The target is TsaE, a bacterial protein involved in making the tRNA modification threonylcarbamoyladenosine. The site combines an acidic helical stretch bearing exposed hydrophobic side chains with neighbouring strands and loops.

Target sequence: MMTLELHAQGDQAMERLGAAIGEALNWRGSVWLEGDLGAGKTTLSRGLIRAAGHAGAVKSPTFTLVEPYELEQRSIYHFDLYRLADPEELEFLGIRDYFSDNSLCLIEWPAKGQGMLPQPDLIISITVDGDGRRLQIEGHGERGLAAGHRLHSTRGEATP

The starting design is a helical minibinder of 83 residues: SRFRRLLRRRGLSPEEAEDAERLYRAIQALAAGDDEEFDALIDQADPEIRERVRRYLRKERKKIRNPRNFMAFFYEVLQFVRQ

In silico complex, binder last:
Amino acid sequence: MMTLELHAQGDQAMERLGAAIGEALNWRGSVWLEGDLGAGKTTLSRGLIRAAGHAGAVKSPTFTLVEPYELEQRSIYHFDLYRLADPEELEFLGIRDYFSDNSLCLIEWPAKGQGMLPQPDLIISITVDGDGRRLQIEGHGERGLAAGHRLHSTRGEATP
Amino acid sequence: SRFRRLLRRRGLSPEEAEDAERLYRAIQALAAGDDEEFDALIDQADPEIRERVRRYLRKERKKIRNPRNFMAFFYEVLQFVRQ
């Protein structure tokens, strides 16, 4: 496991960090997005999804729990589990089909799906920091460690 | 059923949970190419719900065969039951 801390001032900076995260993961794996309502989870996701090649609007899928982005070269699945009543719903709805070597899953409110989600490659916790945001990033497993090192070499501090 | 119990935990009434489970099975049938089973299940739905479901799925016909669209389809259709 490795950790690093990044900062973003405003929506554009947050979206640029989202793009950097997608690049660092080579558009594959899973990311848990933690933070209070309004912390910037969806803004970060928008930056990533647009950098993957999506031209349209990006909103959190609060009713549908997932919004698929099946693009020319890659697939991004954006989850918002805030309204999930029971993690077992995910089993019946085929959550396993979303996690593959050729897709990237962005999961807002991952605690709501406890027990039904795979181990993430990155856990990103977003908190208010003055008039900006602090992102605490944990990299897990080979993909998460590699992504963390790539992010450190371009954007911030890493801890061993 | 176990799924019906999960739907009840979302606050659905017994009737709503039954309707929602029927729609869950109908979408599965349509995704598997079983149009006869889809029609049979949908014909059991309240006429208003049936018409809204058919209209929605007609618009999404290309996407319905991809299992990675199933969750979004179900939750979209679920809103018809609660209205």

All structures and all shifts in binding are predictions, not measurements.

The binder's helix 1 lies along target residues Arg83 to Phe92, while helix 5 spans target Phe63 to Val66, Leu93 and Tyr98. Each variant is built on the running best, initially the starting design, and ranked against it.

## Variant 1

With L6A and F70Y, the design ranks far lower. Binder Leu6 originally rests against target Asp86, Glu88 and Phe92, and binder Phe70 against target Leu93. The variant has no reliable pose. Alanine may cover too little surface, or the added hydroxyl may suit a hydrophobic contact poorly.

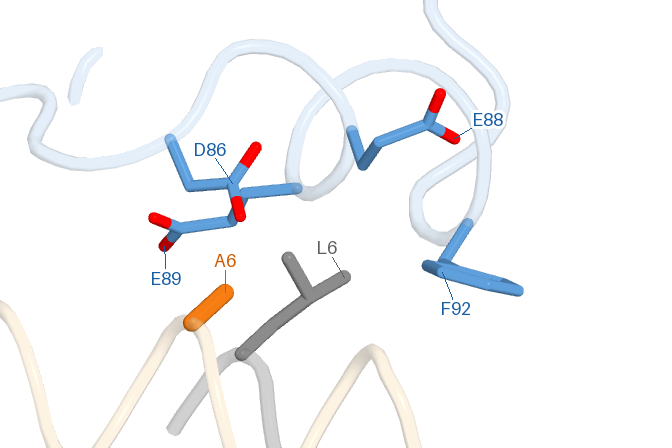
L6A beside target Asp86, Glu88, Glu89 and Phe92, with the old side chain gray, the new one orange and target residues blue. The close-ups each come from a single predicted structure, whose polar contacts are dashed; the description keeps to bonds found in a majority of the models.

## Variant 2

R10L with A72I ranks far lower. Binder Arg10 forms a salt bridge with target Glu89 and a hydrogen bond to the target's Arg83 backbone, while binder Ala72 only grazes target Thr64 and Val66. The new placement is uncertain, but leucine's side chain can make neither polar interaction.

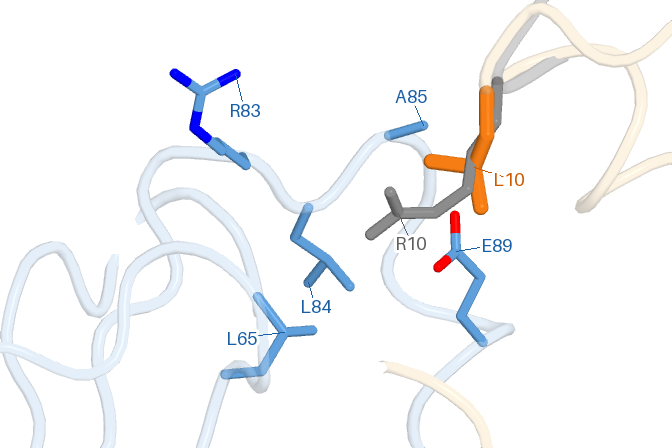
R10L, overlaid on the earlier pose, near target Arg83 and Glu89.

## Variant 3

The pair R2Y and A72H ranks lower. Binder Arg2 pairs with target Glu88 and Glu91 through a charge that tyrosine lacks, and histidine adds bulk near target Thr64. Without a dependable pose, either could be responsible.

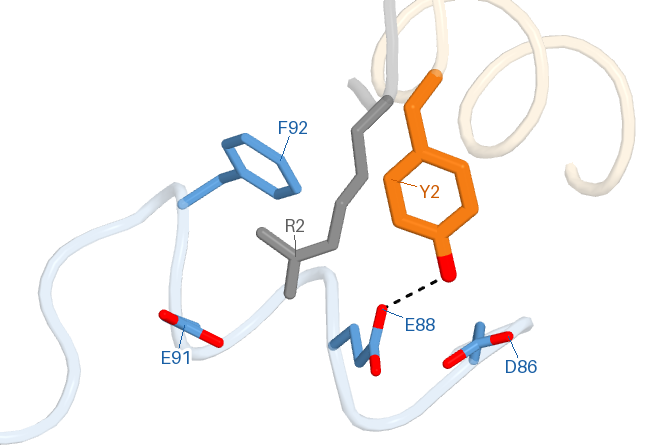
R2Y near target Glu88, Glu91 and Phe92.

## Variant 4

Combining K59E, M71P and Y75F gives a design that ranks lower. Binder Met71 fills a hydrophobic patch including target Leu65, Val66, Phe79, Leu93 and Tyr98, whereas proline here reaches only Leu93. Binder Phe75 still meets target Thr64 and Leu65 but lacks the hydroxyl that bonded to target Glu89. Either loss may matter; binder position 59 has no stable contact before or after.

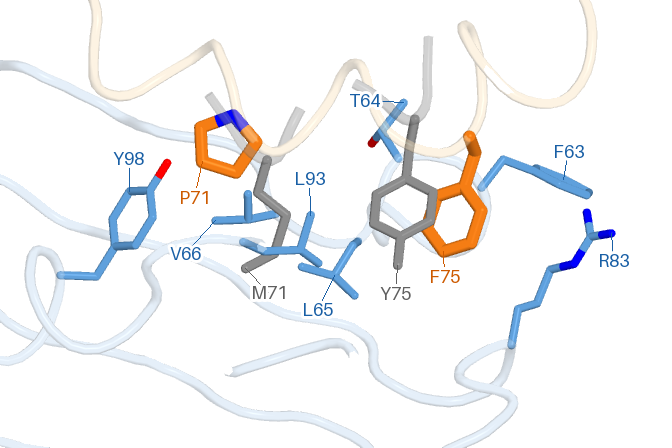
M71P and Y75F among target Thr64, Leu65, Leu93 and Tyr98.

## Variant 5

R9P plus R10P ranks far lower. The two binder arginines form salt bridges with target Asp86 and Glu89, respectively. Consecutive prolines remove both charges and probably distort helix 1, and no convincing pose emerges.

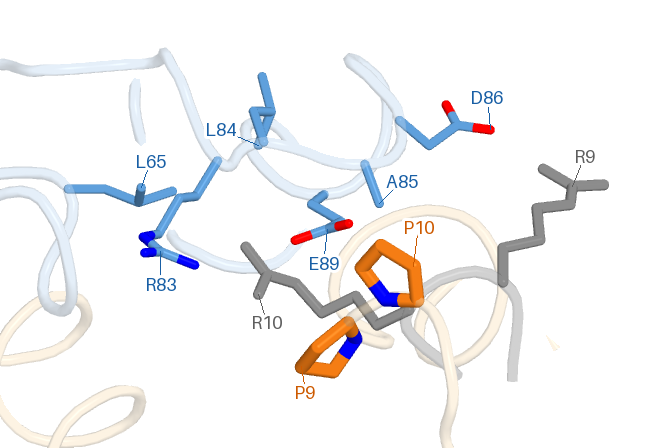
R9P and R10P, overlaid on the earlier pose, near target Asp86 and Glu89.

## Variant 6

A design carrying N69L, M71P and A72I ranks lower. All three lie early in helix 5, where binder Met71 is well packed and its neighbours Asn69 and Ala72 only brush the target. The new pose is too uncertain for contacts to explain the result.

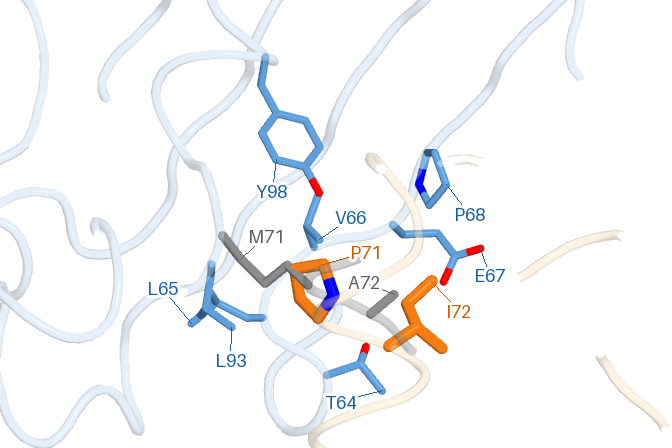
M71P and A72I near target Val66, Pro68 and Leu93.

## Variant 7

M71P with E76H ranks far higher and becomes the running best. Binder Pro71 keeps contact with target Leu65, Val66 and Leu93, a smaller footprint than methionine's, and binder Arg68 gains target Pro68. Binder Glu76 skims target Thr64, while the histidine makes no lasting contact.

These contacts do not readily explain the gain. Proline may stabilize the start of helix 5, and removing a negative charge may help near an acidic surface. Neither change is isolated, and M71P also appears in two lower-ranking variants.

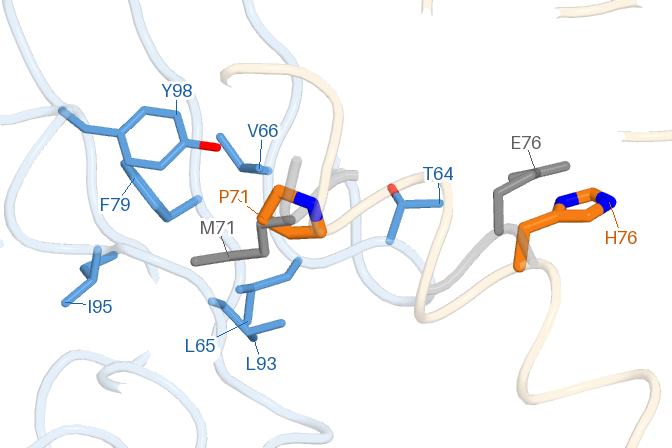
M71P and E76H with target Thr64, Leu65, Val66 and Leu93.

## Variant 8

Adding R10L, E60Y and N69L makes the design rank far lower, with no trustworthy pose. Binder Glu60 and Asn69 have little or no contact to lose, so a plausible cause is removing binder Arg10's bonds to target Arg83 and Glu89.

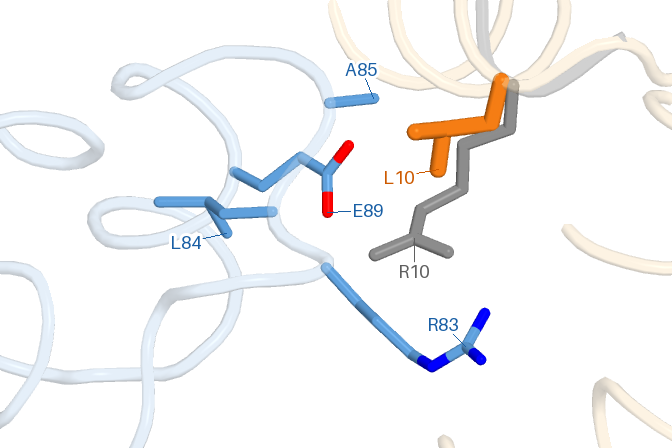
R10L, overlaid on the earlier pose, beside target Arg83, Ala85 and Glu89.

## Variant 9

Together, A72I, Y75M and F80Y rank far lower. Binder Ala72 touches target Thr64, and binder Phe80 has no stable contact. Binder Tyr75 lies against target Leu65 and Leu93 and hydrogen-bonds to target Glu89. Methionine cannot reproduce that dual role, a possible cause, although the new pose is unresolved.

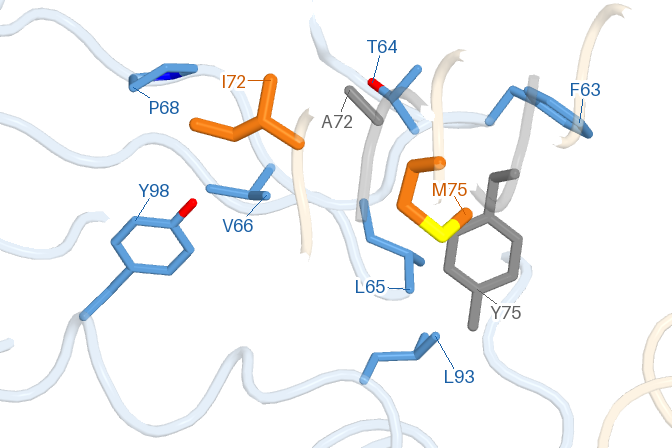
Y75M and A72I near target Thr64, Leu65 and Leu93.

## Variant 10

With F70Q and A72I, the design ranks far lower. Glutamine gives up binder Phe70's contact with target Leu93, and binder position 72 trades target Thr64 for Val66, Pro68 and Tyr98. Binder Tyr24 also loses its hydrogen bond to the target's Phe92 backbone. The aromatic ring may help seat helix 5.

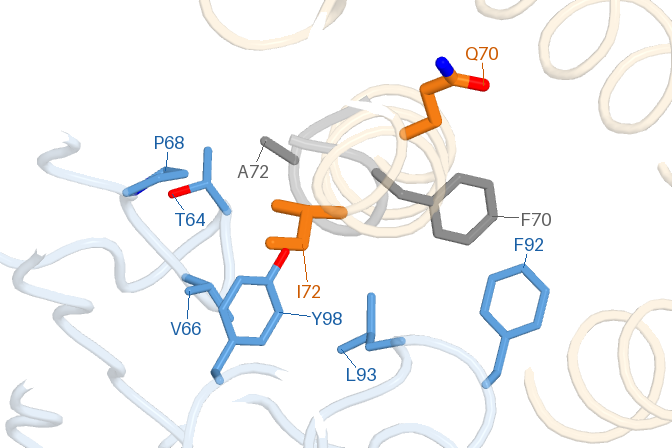
F70Q and A72I with target Val66, Pro68, Leu93 and Tyr98.

## Variant 11

The combination of F3L, K63D and A72I ranks higher, and all three changes join the running best. Binder Leu3 preserves the contact with target Phe92, while binder position 63 remains without a steady partner. Binder Ile72 keeps target Thr64 and extends to Pro68. Elsewhere, binder Lys62 gains a salt bridge with target Glu67, though binder Pro71 loses target Leu65.

The added packing and charge pairing may explain the rise. Every earlier variant with A72I ranks lower, so any benefit from isoleucine appears to depend on its companions.

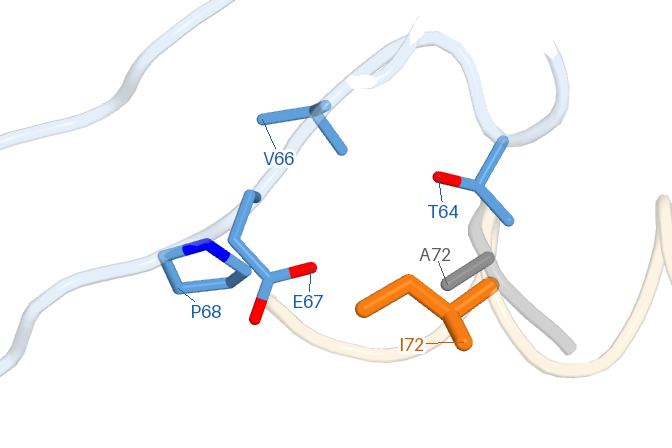
A72I beside target Thr64, Val66, Glu67 and Pro68.

## Variant 12

E60Y, N69L and F80Y together rank far lower. Binder Leu69 presses on target Pro68 and Glu70, where asparagine only grazed Pro68, and neither tyrosine engages. The pose shifts, and binder Arg10 and Tyr24 lose their bonds to the backbone of target Arg83 and Phe92, perhaps outweighing the new packing.

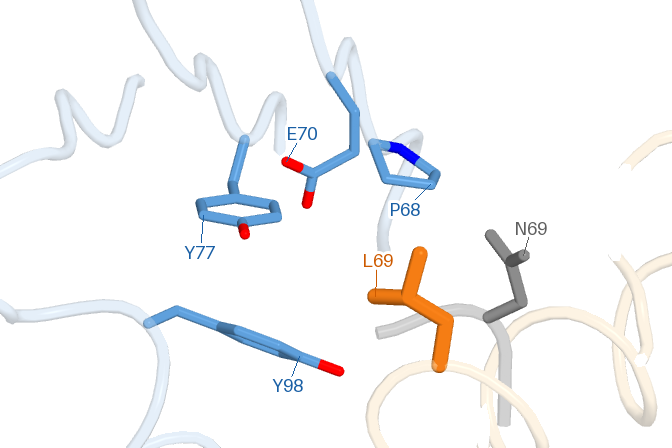
N69L near target Pro68, Glu70, Tyr77 and Tyr98.

## Variant 13

Introducing L6F and K62T leaves the design ranked far lower and its placement uncertain. Binder Leu6 nestles among target Asp86, Glu88, Glu89 and Phe92, where phenylalanine may be too bulky. Threonine also cannot maintain binder Lys62's salt bridge with target Glu67.

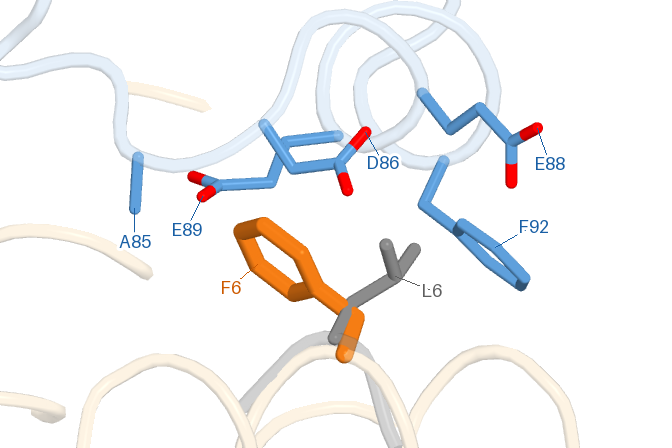
L6F, overlaid on the earlier pose, among target Asp86, Glu88, Glu89 and Phe92.

## Variant 14

E60Y with N69L ranks far lower, so this pair needs no F80Y to produce a drop. Binder Leu69 again settles against target Pro68, binder Tyr60 finds no partner, and the bridge from binder Lys62 to target Glu67 disappears. Either change may disturb the loop carrying that lysine.

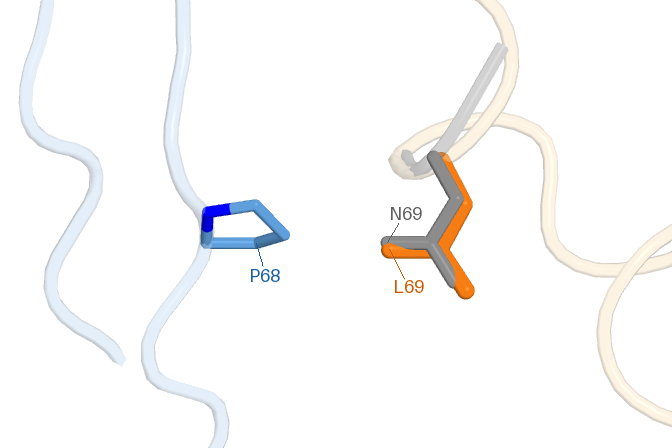
N69L beside target Pro68.

## Variant 15

The design with R10L and F73M ranks far lower and cannot be placed reliably. Binder Phe73 has no stable target contact, whereas binder Arg10 bonds to target Arg83 and Glu89. Each replacement of this arginine accompanies a large drop, suggesting that it anchors helix 1, although it is never changed alone.

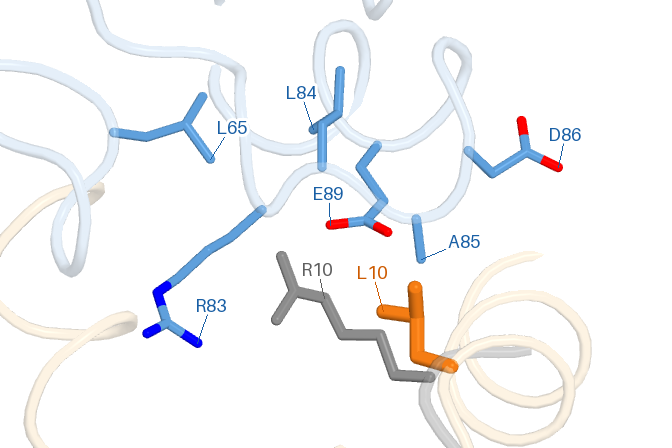
R10L, overlaid on the earlier pose, near target Arg83, Asp86 and Glu89.

## Variant 16

With A17S, D34N and E60Y, the design ranks far lower. None of these binder positions steadily touches the target before or after, so contacts offer no explanation. E60Y recurs in several large drops, hinting at an effect on the binder's own loop.

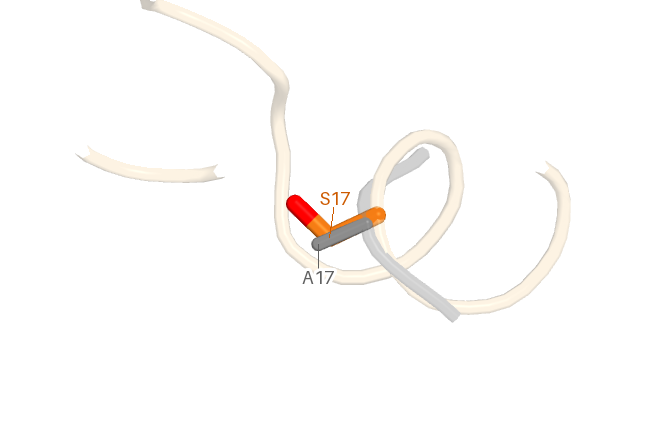
A17S, with no target residue close enough to be drawn.

## Variant 17

The set N69H, P71M and H76Q ranks far lower. Binder His69 gains a hydrogen bond to target Glu70. The restored binder Met71 meets target Phe92 and Leu93 without recovering its original patch, and glutamine loses the contact that binder His76 makes with target Phe63 in the running best. Binder Tyr24 and Lys62 also lose their polar bonds, suggesting a less favorable seating.

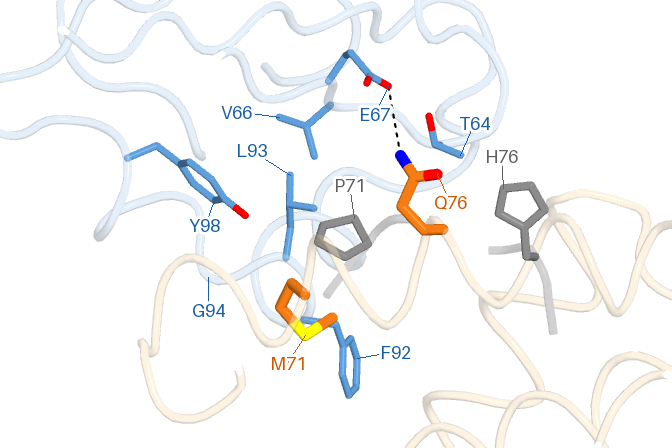
P71M and H76Q near target Thr64, Glu67, Phe92 and Leu93.

## Final design and target preferences

The overall best is variant 11, which carries F3L, K63D, M71P, A72I and E76H. It ranks far higher than the start, and its interface is predicted with confidence.

Final sequence: SRLRRLLRRRGLSPEEAEDAERLYRAIQALAAGDDEEFDALIDQADPEIRERVRRYLRKERKDIRNPRNFPIFFYHVLQFVRQ

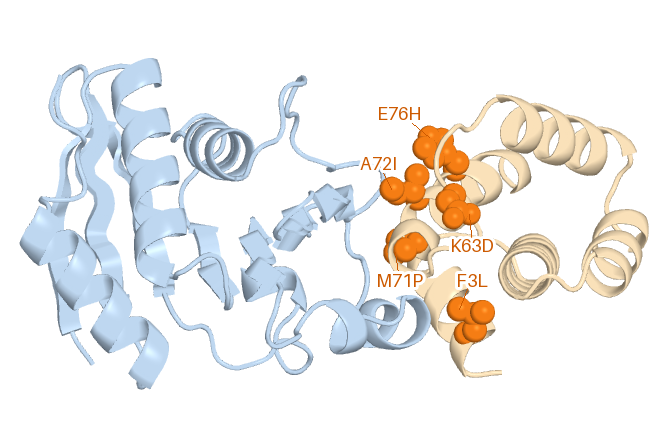
The final complex, with the target pale blue, the binder pale orange and side chains that differ from the start as orange spheres.

On helix 1, the predictions favor arginines at binder positions 2, 9 and 10, facing target Glu91, Asp86 and Glu89. Binder Leu3 and Leu6 cover target Phe92, joined by binder Tyr24 from helix 2.

On helix 5, they favor binder Arg68 against target Tyr77, Asp97 and Tyr98, an aromatic ring at 70 against target Leu93, and a tyrosine at 75 that combines packing with a bond to target Glu89. Binder Pro71, Ile72 and His76 are favored in combination, meeting target Val66, Pro68 and Phe63, while binder Lys62 in the preceding loop pairs with target Glu67.

The predictions disfavor removing the helix 1 arginines, shrinking or enlarging binder Leu6, adding polarity at binder position 70, replacing binder Tyr75, and introducing E60Y or N69L. Each of these preferences is inferred from changes made in groups.